The target is an Hpt domain-containing protein from a Flavobacteriales bacterium; domains of this family relay phosphoryl groups in bacterial signalling. The binder is a 92-residue minibinder. Nobody has made or tested any of these proteins: every structure, contact and outcome below is computed, and every statement about binding is a prediction.

Target sequence: MMEPALTDLDYLERFCKGDRTRMERYISMYLQGAPDLFAKLTEALAANDGDALAISAHSLRPQVNYMGAQRLFDMLTALEQRARAEGAAACTGMVHEVLELNGNVMAELLARPGHSS

Starting binder: SEEEIERLEDEAMEAMKNIQKKLSKAGGNTDELRAELSDKWEEFMQVLAIAENDPSVSDETIIKELKKLLKKLKKLSKKVSVFAAAVAAASQ

Here is the predicted structure of the unmutated complex.
Amino acid sequence: MMEPALTDLDYLERFCKGDRTRMERYISMYLQGAPDLFAKLTEALAANDGDALAISAHSLRPQVNYMGAQRLFDMLTALEQRARAEGAAACTGMVHEVLELNGNVMAELLARPGHSS
Amino acid sequence: SEEEIERLEDEAMEAMKNIQKKLSKAGGNTDELRAELSDKWEEFMQVLAIAENDPSVSDETIIKELKKLLKKLKKLSKKVSVFAAAVAAASQ
Repeated sequence: MMEPALTDLDYLERFCKGDRTRMERYISMYLQGAPDLFAKLTEALAANDGDALAISAHSLRPQVNYMGAQRLFDMLTALEQRARAEGAAACTGMVHEVLELNGNVMAELLARPGHSS
Repeated sequence: SEEEIERLEDEAMEAMKNIQKKLSKAGGNTDELRAELSDKWEEFMQVLAIAENDPSVSDETIIKELKKLLKKLKKLSKKVSVFAAAVAAASQ
């Protein structure tokens, strides 16, 4: 049974001109750096700070785009918009969905054949 | 050249990641500095999108834009370092 891929690395491969070493370096940078950035979403939610939540969601979009994680990108865009329009408390469910989806994105990246960084 | 563009892209990415690390360790309220970093990530992605999708834009133009971005990133890195030092000093 095939499951839909959460990432699409064709963009990263074109950016890297097929250089596997560069690709793995950028994937490793995501894996090492993304947890701290996603934790800012939880912090903003706990502070009931809609502006901080929107800034944090906005800041994550370029990085998830690098991994071709379109669903996560779209959810972060919606999260940013809702946080600005309705405040942080309205975003509790969305933040949890974003965190879960990123966990699955990271698991997919780690499970790739040949990944060693 | 393509080698120069690659070098500048890698340098910009590394600079932004280093700024992110500094912000993660800094005390105090970093919201404004994080917004500035996010703006630089957006600029970087715009340059990459042009380089990928618009063949009429020359390598020279891409190099020029990446060098401008690196200059902004160096300024931001220093600004973050000064902020972090000021916060650390205030906690003594």

What must a binder offer this site? The target presents a helical surface of mixed character. Arg14, Lys17, Arg22, Arg25 and Lys40 bring positive charge, while Phe15, Tyr26, Met29, Leu37, Pro62 and Tyr66 offer greasy or aromatic patches between them. A good partner has to answer both, with acids near the basic residues and well-fitted bulk over the rest. The starting binder does this with two helices. Each design below changes the current lead, which begins as the starting binder.

### Design 1: position 24

I hope you don't mind my asking, but does threonine in place of Ser24 reduce how well the binder holds onto the target?

No, the predicted hold is about the same, and the lead stays as it is. Residue 24, on the binder's first helix, only grazes the target's Asp36 before and after. Threonine keeps serine's hydroxyl and adds one methyl group, probably too small a change to matter here.

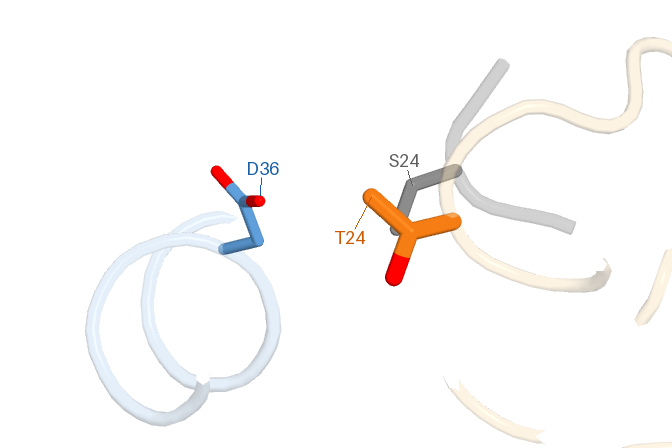
Threonine in place of Ser24, beside the target's Asp36, with the old side chain gray, the new one orange and the target blue. Each close-up shows one of several predicted models, with close polar atoms joined by dashes; only those that persist from model to model count as bonds in the text.

### Design 2: position 6

Can the variant with valine in place of Glu6 out-bind the current lead?

No, it is predicted to tie, and the lead is kept. Glu6, on the first helix, lies against the target's Arg22, and valine makes only slight contact there. The binder's Glu9 and Asp10 still pair with Arg22, which may be why losing this acid costs so little.

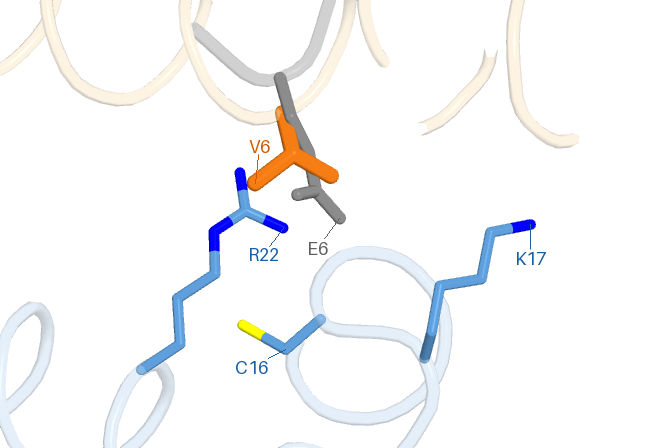
Valine in place of Glu6, with the target's Cys16, Lys17 and Arg22.

### Design 3: position 20

Does asparagine in place of Gln20 confer improved recognition of the target?

No, predicted recognition worsens, and the replacement is dropped. Gln20, on the first helix, packs against the target's Leu37 and hydrogen-bonds to its Gln63. The variant's own placement is too uncertain to read contacts from. Asparagine has the same amide on a shorter side chain, so it may not reach both partners.

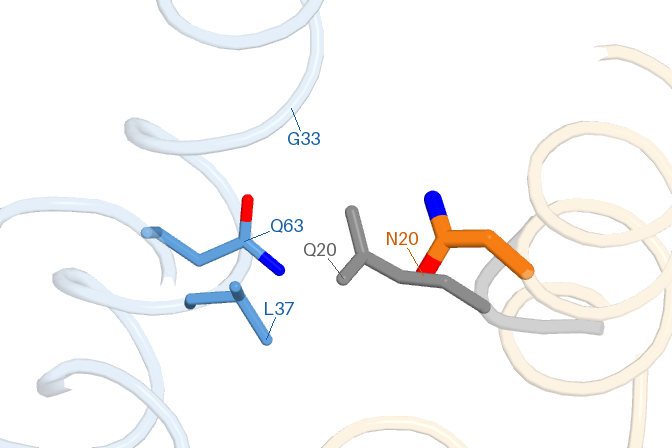
Asparagine in place of Gln20, with the target's Gly33, Leu37 and Gln63.

### Design 4: positions 13, 38 and 41

Is binding to the target preserved, improved, or reduced following three replacements together: leucine for Met13, leucine for Ser38 and serine for Trp41?

Reduced, by prediction, so the lead stands. In the lead, Met13 packs on the target's Tyr26 and Tyr66, Ser38 hydrogen-bonds to Ser59, and Trp41 covers Pro62 and Gln63. The variant has no dependable modelled pose. Swapping a large tryptophan for a small serine plausibly uncovers Pro62, but the three changes cannot be separated.

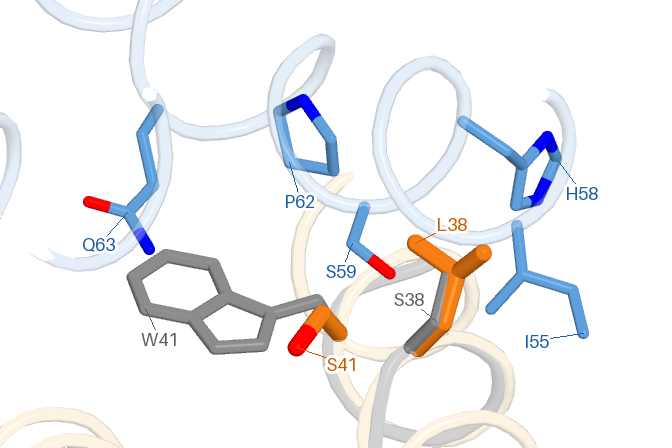
Leucine in place of Ser38 and serine in place of Trp41, laid onto the earlier design's pose, with the target's Ile55, His58, Ser59, Pro62 and Gln63.

### Design 5: position 9

Is the effect of leucine in place of Glu9 on affinity positive, negative, or null?

Negative, the prediction says, and the lead is unchanged. Glu9, on the first helix, packs on the target's Phe15 and forms a salt bridge with Arg22. Leucine could still suit the phenylalanine, but it has no charge to offer the arginine, which is the likely cost. The variant's own contacts cannot be read with confidence.

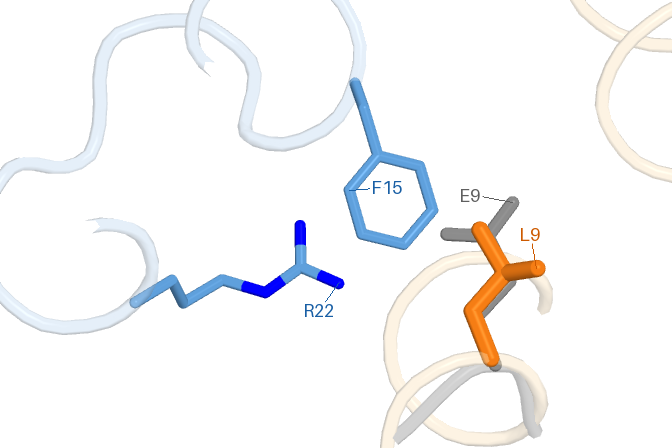
Leucine in place of Glu9, laid onto the earlier design's pose, with the target's Phe15 and Arg22.

### Design 6: positions 17 and 44

Hypothetically, would asparagine in place of Lys17, together with glutamine in place of Phe44, make this binder worse at binding the target or better?

Better, as predicted, and both replacements are carried forward. On the first helix, Asn17 packs on the target's Met29 just as the binder's Lys17 did. On the second, Phe44 grazes the target's Phe15, while Gln44 grazes Tyr66 instead. Elsewhere, the binder's Arg34 now packs on Lys40. These modest shifts do not really explain the gain, nor show which replacement supplies it.

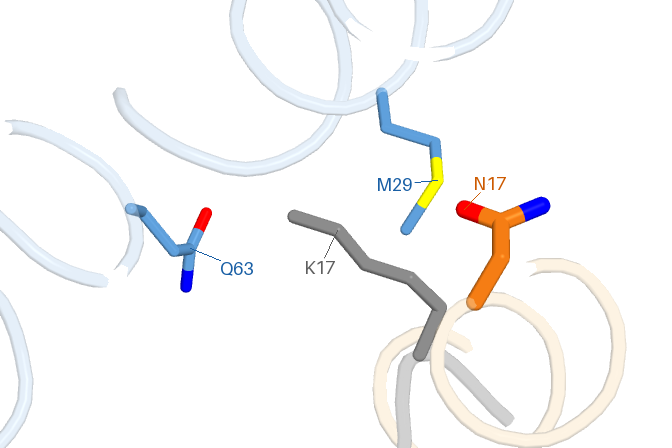
Asparagine in place of Lys17, with the target's Met29 and Gln63.

### Design 7: positions 21 and 52

I hope you don't mind my asking, but does tyrosine in place of Lys21, paired with glutamine in place of Glu52, reduce how well the binder holds onto the target?

Yes, the hold is predicted to weaken, and the lead stays. Lys21 has only a slight contact with the target's Gln32. Glu52, on the second helix, packs on Arg14 and forms a salt bridge with it. Neutral glutamine cannot keep that salt bridge, a plausible cause, though the pair is untested separately and the variant's pose is unreliable.

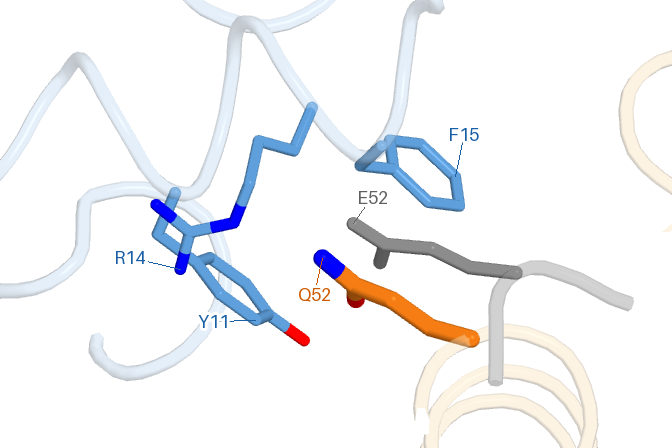
Glutamine in place of Glu52, with the target's Tyr11, Arg14 and Phe15.

### Design 8: positions 20, 24 and 45

Can the variant with arginine for Gln20, glutamine for Ser24 and threonine for Met45 out-bind the current lead?

No, it is predicted to fall short, and none of the three is kept. In the lead, Gln20 packs on the target's Leu37, Ser24 hydrogen-bonds to Asp36, and Met45 rests on Pro62, Asn65 and Tyr66. Threonine offers much less greasy surface than methionine, which may contribute. With no trustworthy pose for the variant, the blame cannot be divided.

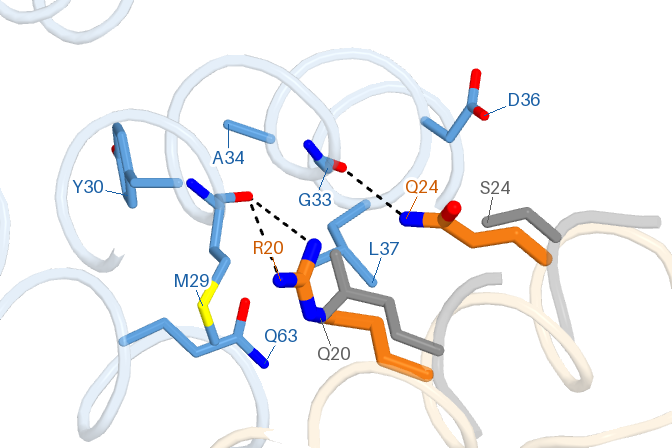
Arginine in place of Gln20 and glutamine in place of Ser24, with the target's Met29, Tyr30, Gly33, Ala34, Asp36, Leu37 and Gln63.

### Design 9: position 30

Does histidine in place of Thr30 confer improved recognition of the target?

No; predicted recognition is about the same, and the lead remains. Residue 30 sits in the loop between the binder's helices and only skims the target's Lys40, whichever side chain is present. The hydrogen bond from the binder's Ser24 to Asp36 disappears from the model, apparently at little cost.

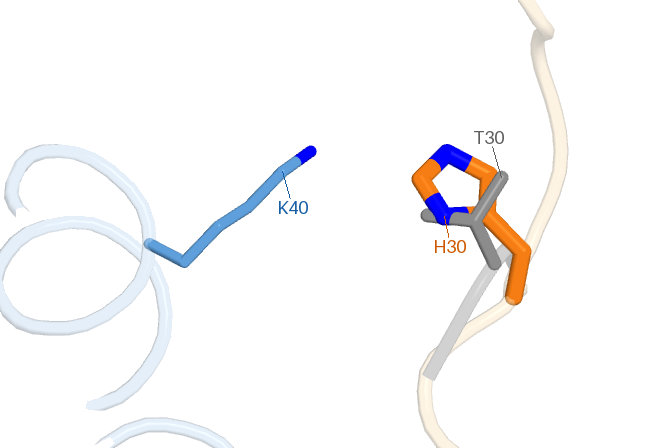
Histidine in place of Thr30, with the target's Lys40.

### Design 10: position 38

Is binding to the target preserved, improved, or reduced following alanine in place of Ser38?

Improved, by prediction, and alanine joins the lead. Ser38, on the second helix, packs on the target's Ser59; Ala38 packs on both Ser59 and Pro62. A small nonpolar side chain probably suits the proline better than a hydroxyl does. The Ser24 hydrogen bond to Asp36 is again absent, yet the design still comes out ahead.

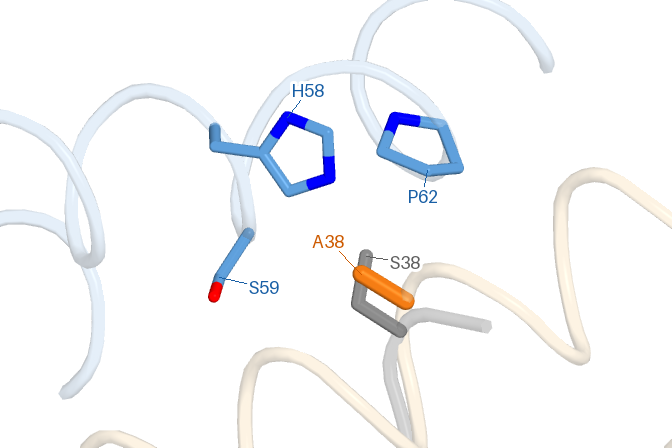
Alanine in place of Ser38, with the target's His58, Ser59 and Pro62.

### Design 11: positions 35 and 39

Is the effect on affinity of glycine in place of Ala35, combined with proline in place of Asp39, positive, negative, or null?

Strongly negative, in the prediction, so the lead is untouched. Ala35 makes light contact with the target's Ile55 and Ser59, and Asp39 with His58. Gly35 keeps only the touch on Ile55, and Pro39 has no steady partner. Such small losses hardly account for so large a drop. Both glycine and proline tend to destabilize helices, so damage to the second helix is a likelier reason.

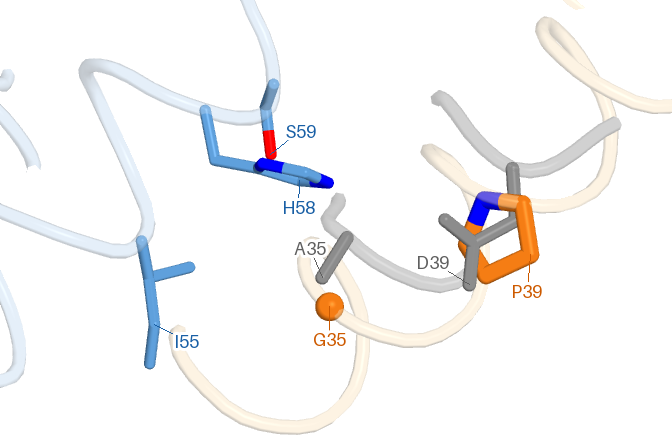
Glycine in place of Ala35 and proline in place of Asp39, with the target's Ile55, His58 and Ser59.

### Design 12: position 48

Hypothetically, would phenylalanine in place of Leu48 make this binder worse at binding the target or better?

Much better, the prediction says, and Phe48 enters the lead. Leu48, on the second helix, packs on the target's Phe15 alone. Phe48 reaches Tyr11, Arg14 and Phe15, and the binder's Met45 also gains contact with Tyr11. A larger, aromatic side chain seems well matched to this aromatic patch.

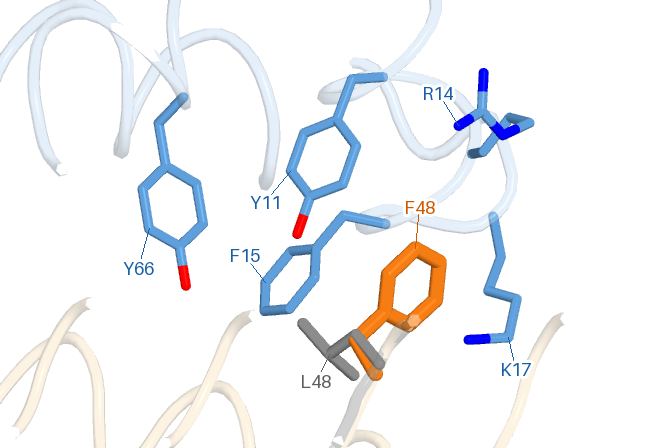
Phenylalanine in place of Leu48, with the target's Tyr11, Arg14, Phe15, Lys17 and Tyr66.

### Design 13: positions 10, 13 and 52

I hope you don't mind my asking, but do tyrosine for Asp10, phenylalanine for Met13 and aspartate for Glu52, made together, reduce how well the binder holds onto the target?

Yes, the predicted hold drops sharply, and the lead stays. Asp10 gives up its salt bridge with the target's Arg22 and its hydrogen bond to Tyr26; Tyr10 merely packs on Arg22. Phe13 trades Tyr66 for Arg25 and Met29 while keeping Tyr26, and Asp52 retains the salt bridge with Arg14. Losing the acid at position 10 is the clearest cost, but the trio cannot be untangled.

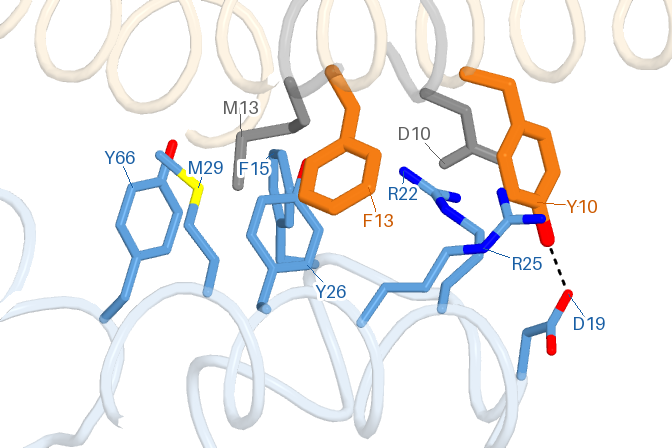
Tyrosine in place of Asp10 and phenylalanine in place of Met13, with the target's Phe15, Asp19, Arg22, Arg25, Tyr26, Met29 and Tyr66.

### Design 14: positions 31 and 44

Can the variant with asparagine in place of Asp31 and tyrosine in place of Gln44 out-bind the current lead?

No, it is predicted to fall far short, and the lead is retained. Asp31 packs on the target's Ala52 and Ile55, and Asn31 keeps only Ile55. Tyr44 still packs on Phe15, as Gln44 does, and even adds a hydrogen bond to Tyr26. These contacts do not explain so large a loss, and the two changes are not separated.

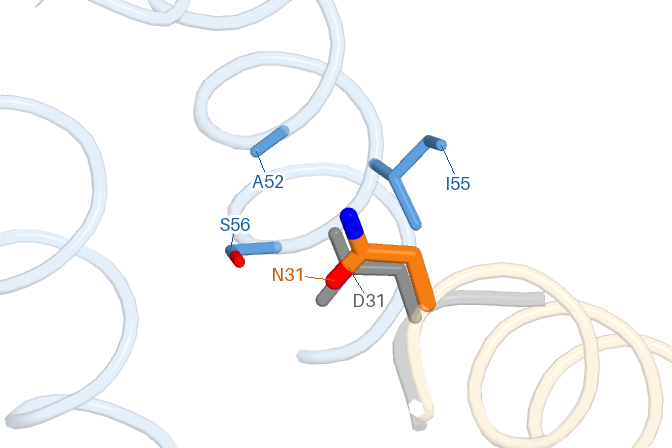
Asparagine in place of Asp31, with the target's Ala52, Ile55 and Ser56.

### Design 15: positions 9, 13 and 41

Do aspartate for Glu9, leucine for Met13 and methionine for Trp41, taken together, confer improved recognition of the target?

Yes, predicted recognition improves, and all three are carried forward. Asp9 leaves the target's Phe15 and Arg22 to form a salt bridge with Lys17. Leu13 packs on Arg25, Tyr26 and Met29, and Met41 adds Met29 to Trp41's contacts with Pro62, Gln63 and Tyr66. Elsewhere, the binder's Asp31 gains a salt bridge with Lys40, while Glu6 loses Arg22. Fuller cover of Met29 may help, but no single replacement earns the credit.

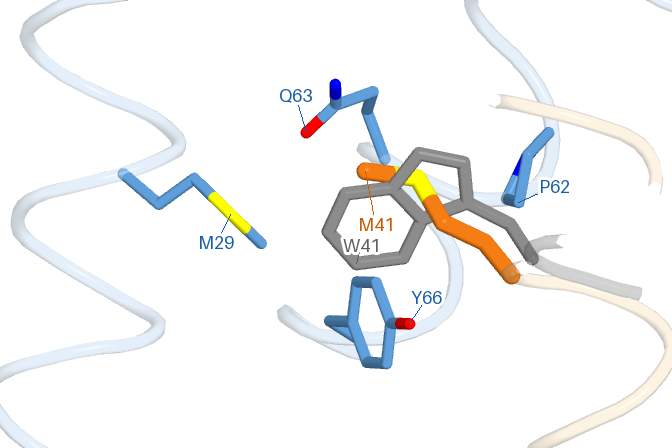
Methionine in place of Trp41, with the target's Met29, Pro62, Gln63 and Tyr66.

### Design 16: position 13

Is binding to the target preserved, improved, or reduced following valine in place of Leu13?

Reduced, by prediction, and the lead keeps leucine. Val13 still packs on the target's Arg25 and Tyr26 but loses Met29, probably because it is smaller. Other contacts shift too: Asp9 turns to Arg22, Asp10 loses its salt bridge there, and Phe48 no longer packs on Tyr11 or Arg14.

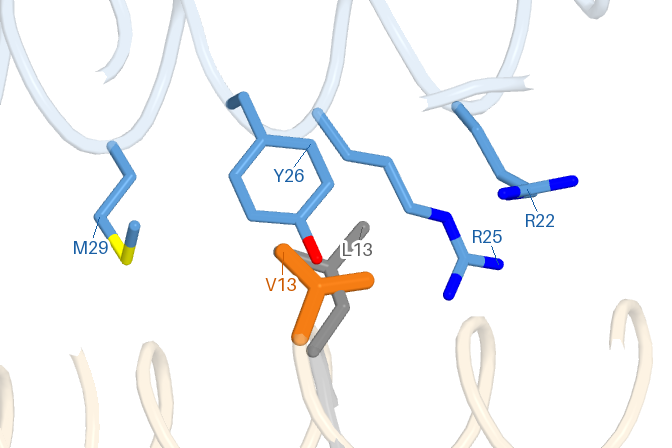
Valine in place of Leu13, with the target's Arg22, Arg25, Tyr26 and Met29.

### The overall best

Design 15 finishes as the best, and is predicted to bind far better than the starting binder. It carries seven replacements: Asp9, Leu13, Asn17, Ala38, Met41, Gln44 and Phe48.

Final binder: SEEEIERLDDEALEAMNNIQKKLSKAGGNTDELRAELADKMEEQMQVFAIAENDPSVSDETIIKELKKLLKKLKKLSKKVSVFAAAVAAASQ

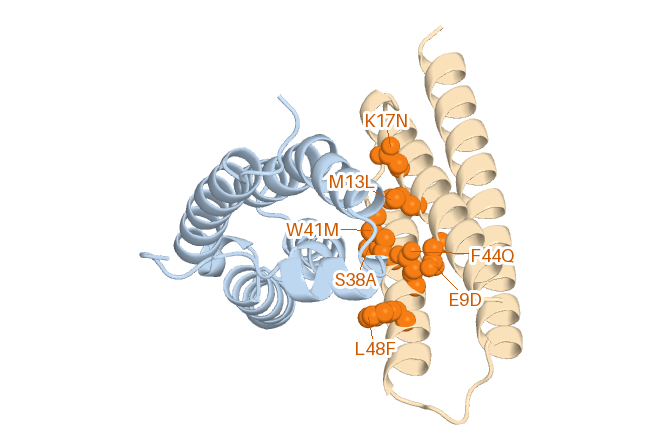
The whole final complex, target pale blue and binder pale orange, with the side chains that differ from the start as orange spheres.

### What this target wants from a binder

The predictions favor a binder whose second helix brings a large aromatic to position 48, over the target's Tyr11, Arg14 and Phe15, and a small nonpolar residue to position 38, against Ser59 and Pro62. Both preferences come from single replacements. Near Pro62 and Tyr66, Met41 and Met45 supply greasy bulk; small polar substitutes appear only in losing combinations.

On the first helix, position 13 favors leucine over the smaller valine, and position 20 favors glutamine over the shorter asparagine. Position 9 wants an acid rather than leucine. Acids at 10 and 52 also face arginines, Arg22 and Arg14, and seem worth keeping, though their replacements were only tried in company. The same caution applies to Asp31, near Lys40.

Positions 6, 24 and 30 look tolerant of the single changes tried. What the predictions advise against is removing charge that faces the target's basic residues, trimming side chains that fill a contact, and, with the doubt that belongs to a paired change, placing glycine or proline within the second helix.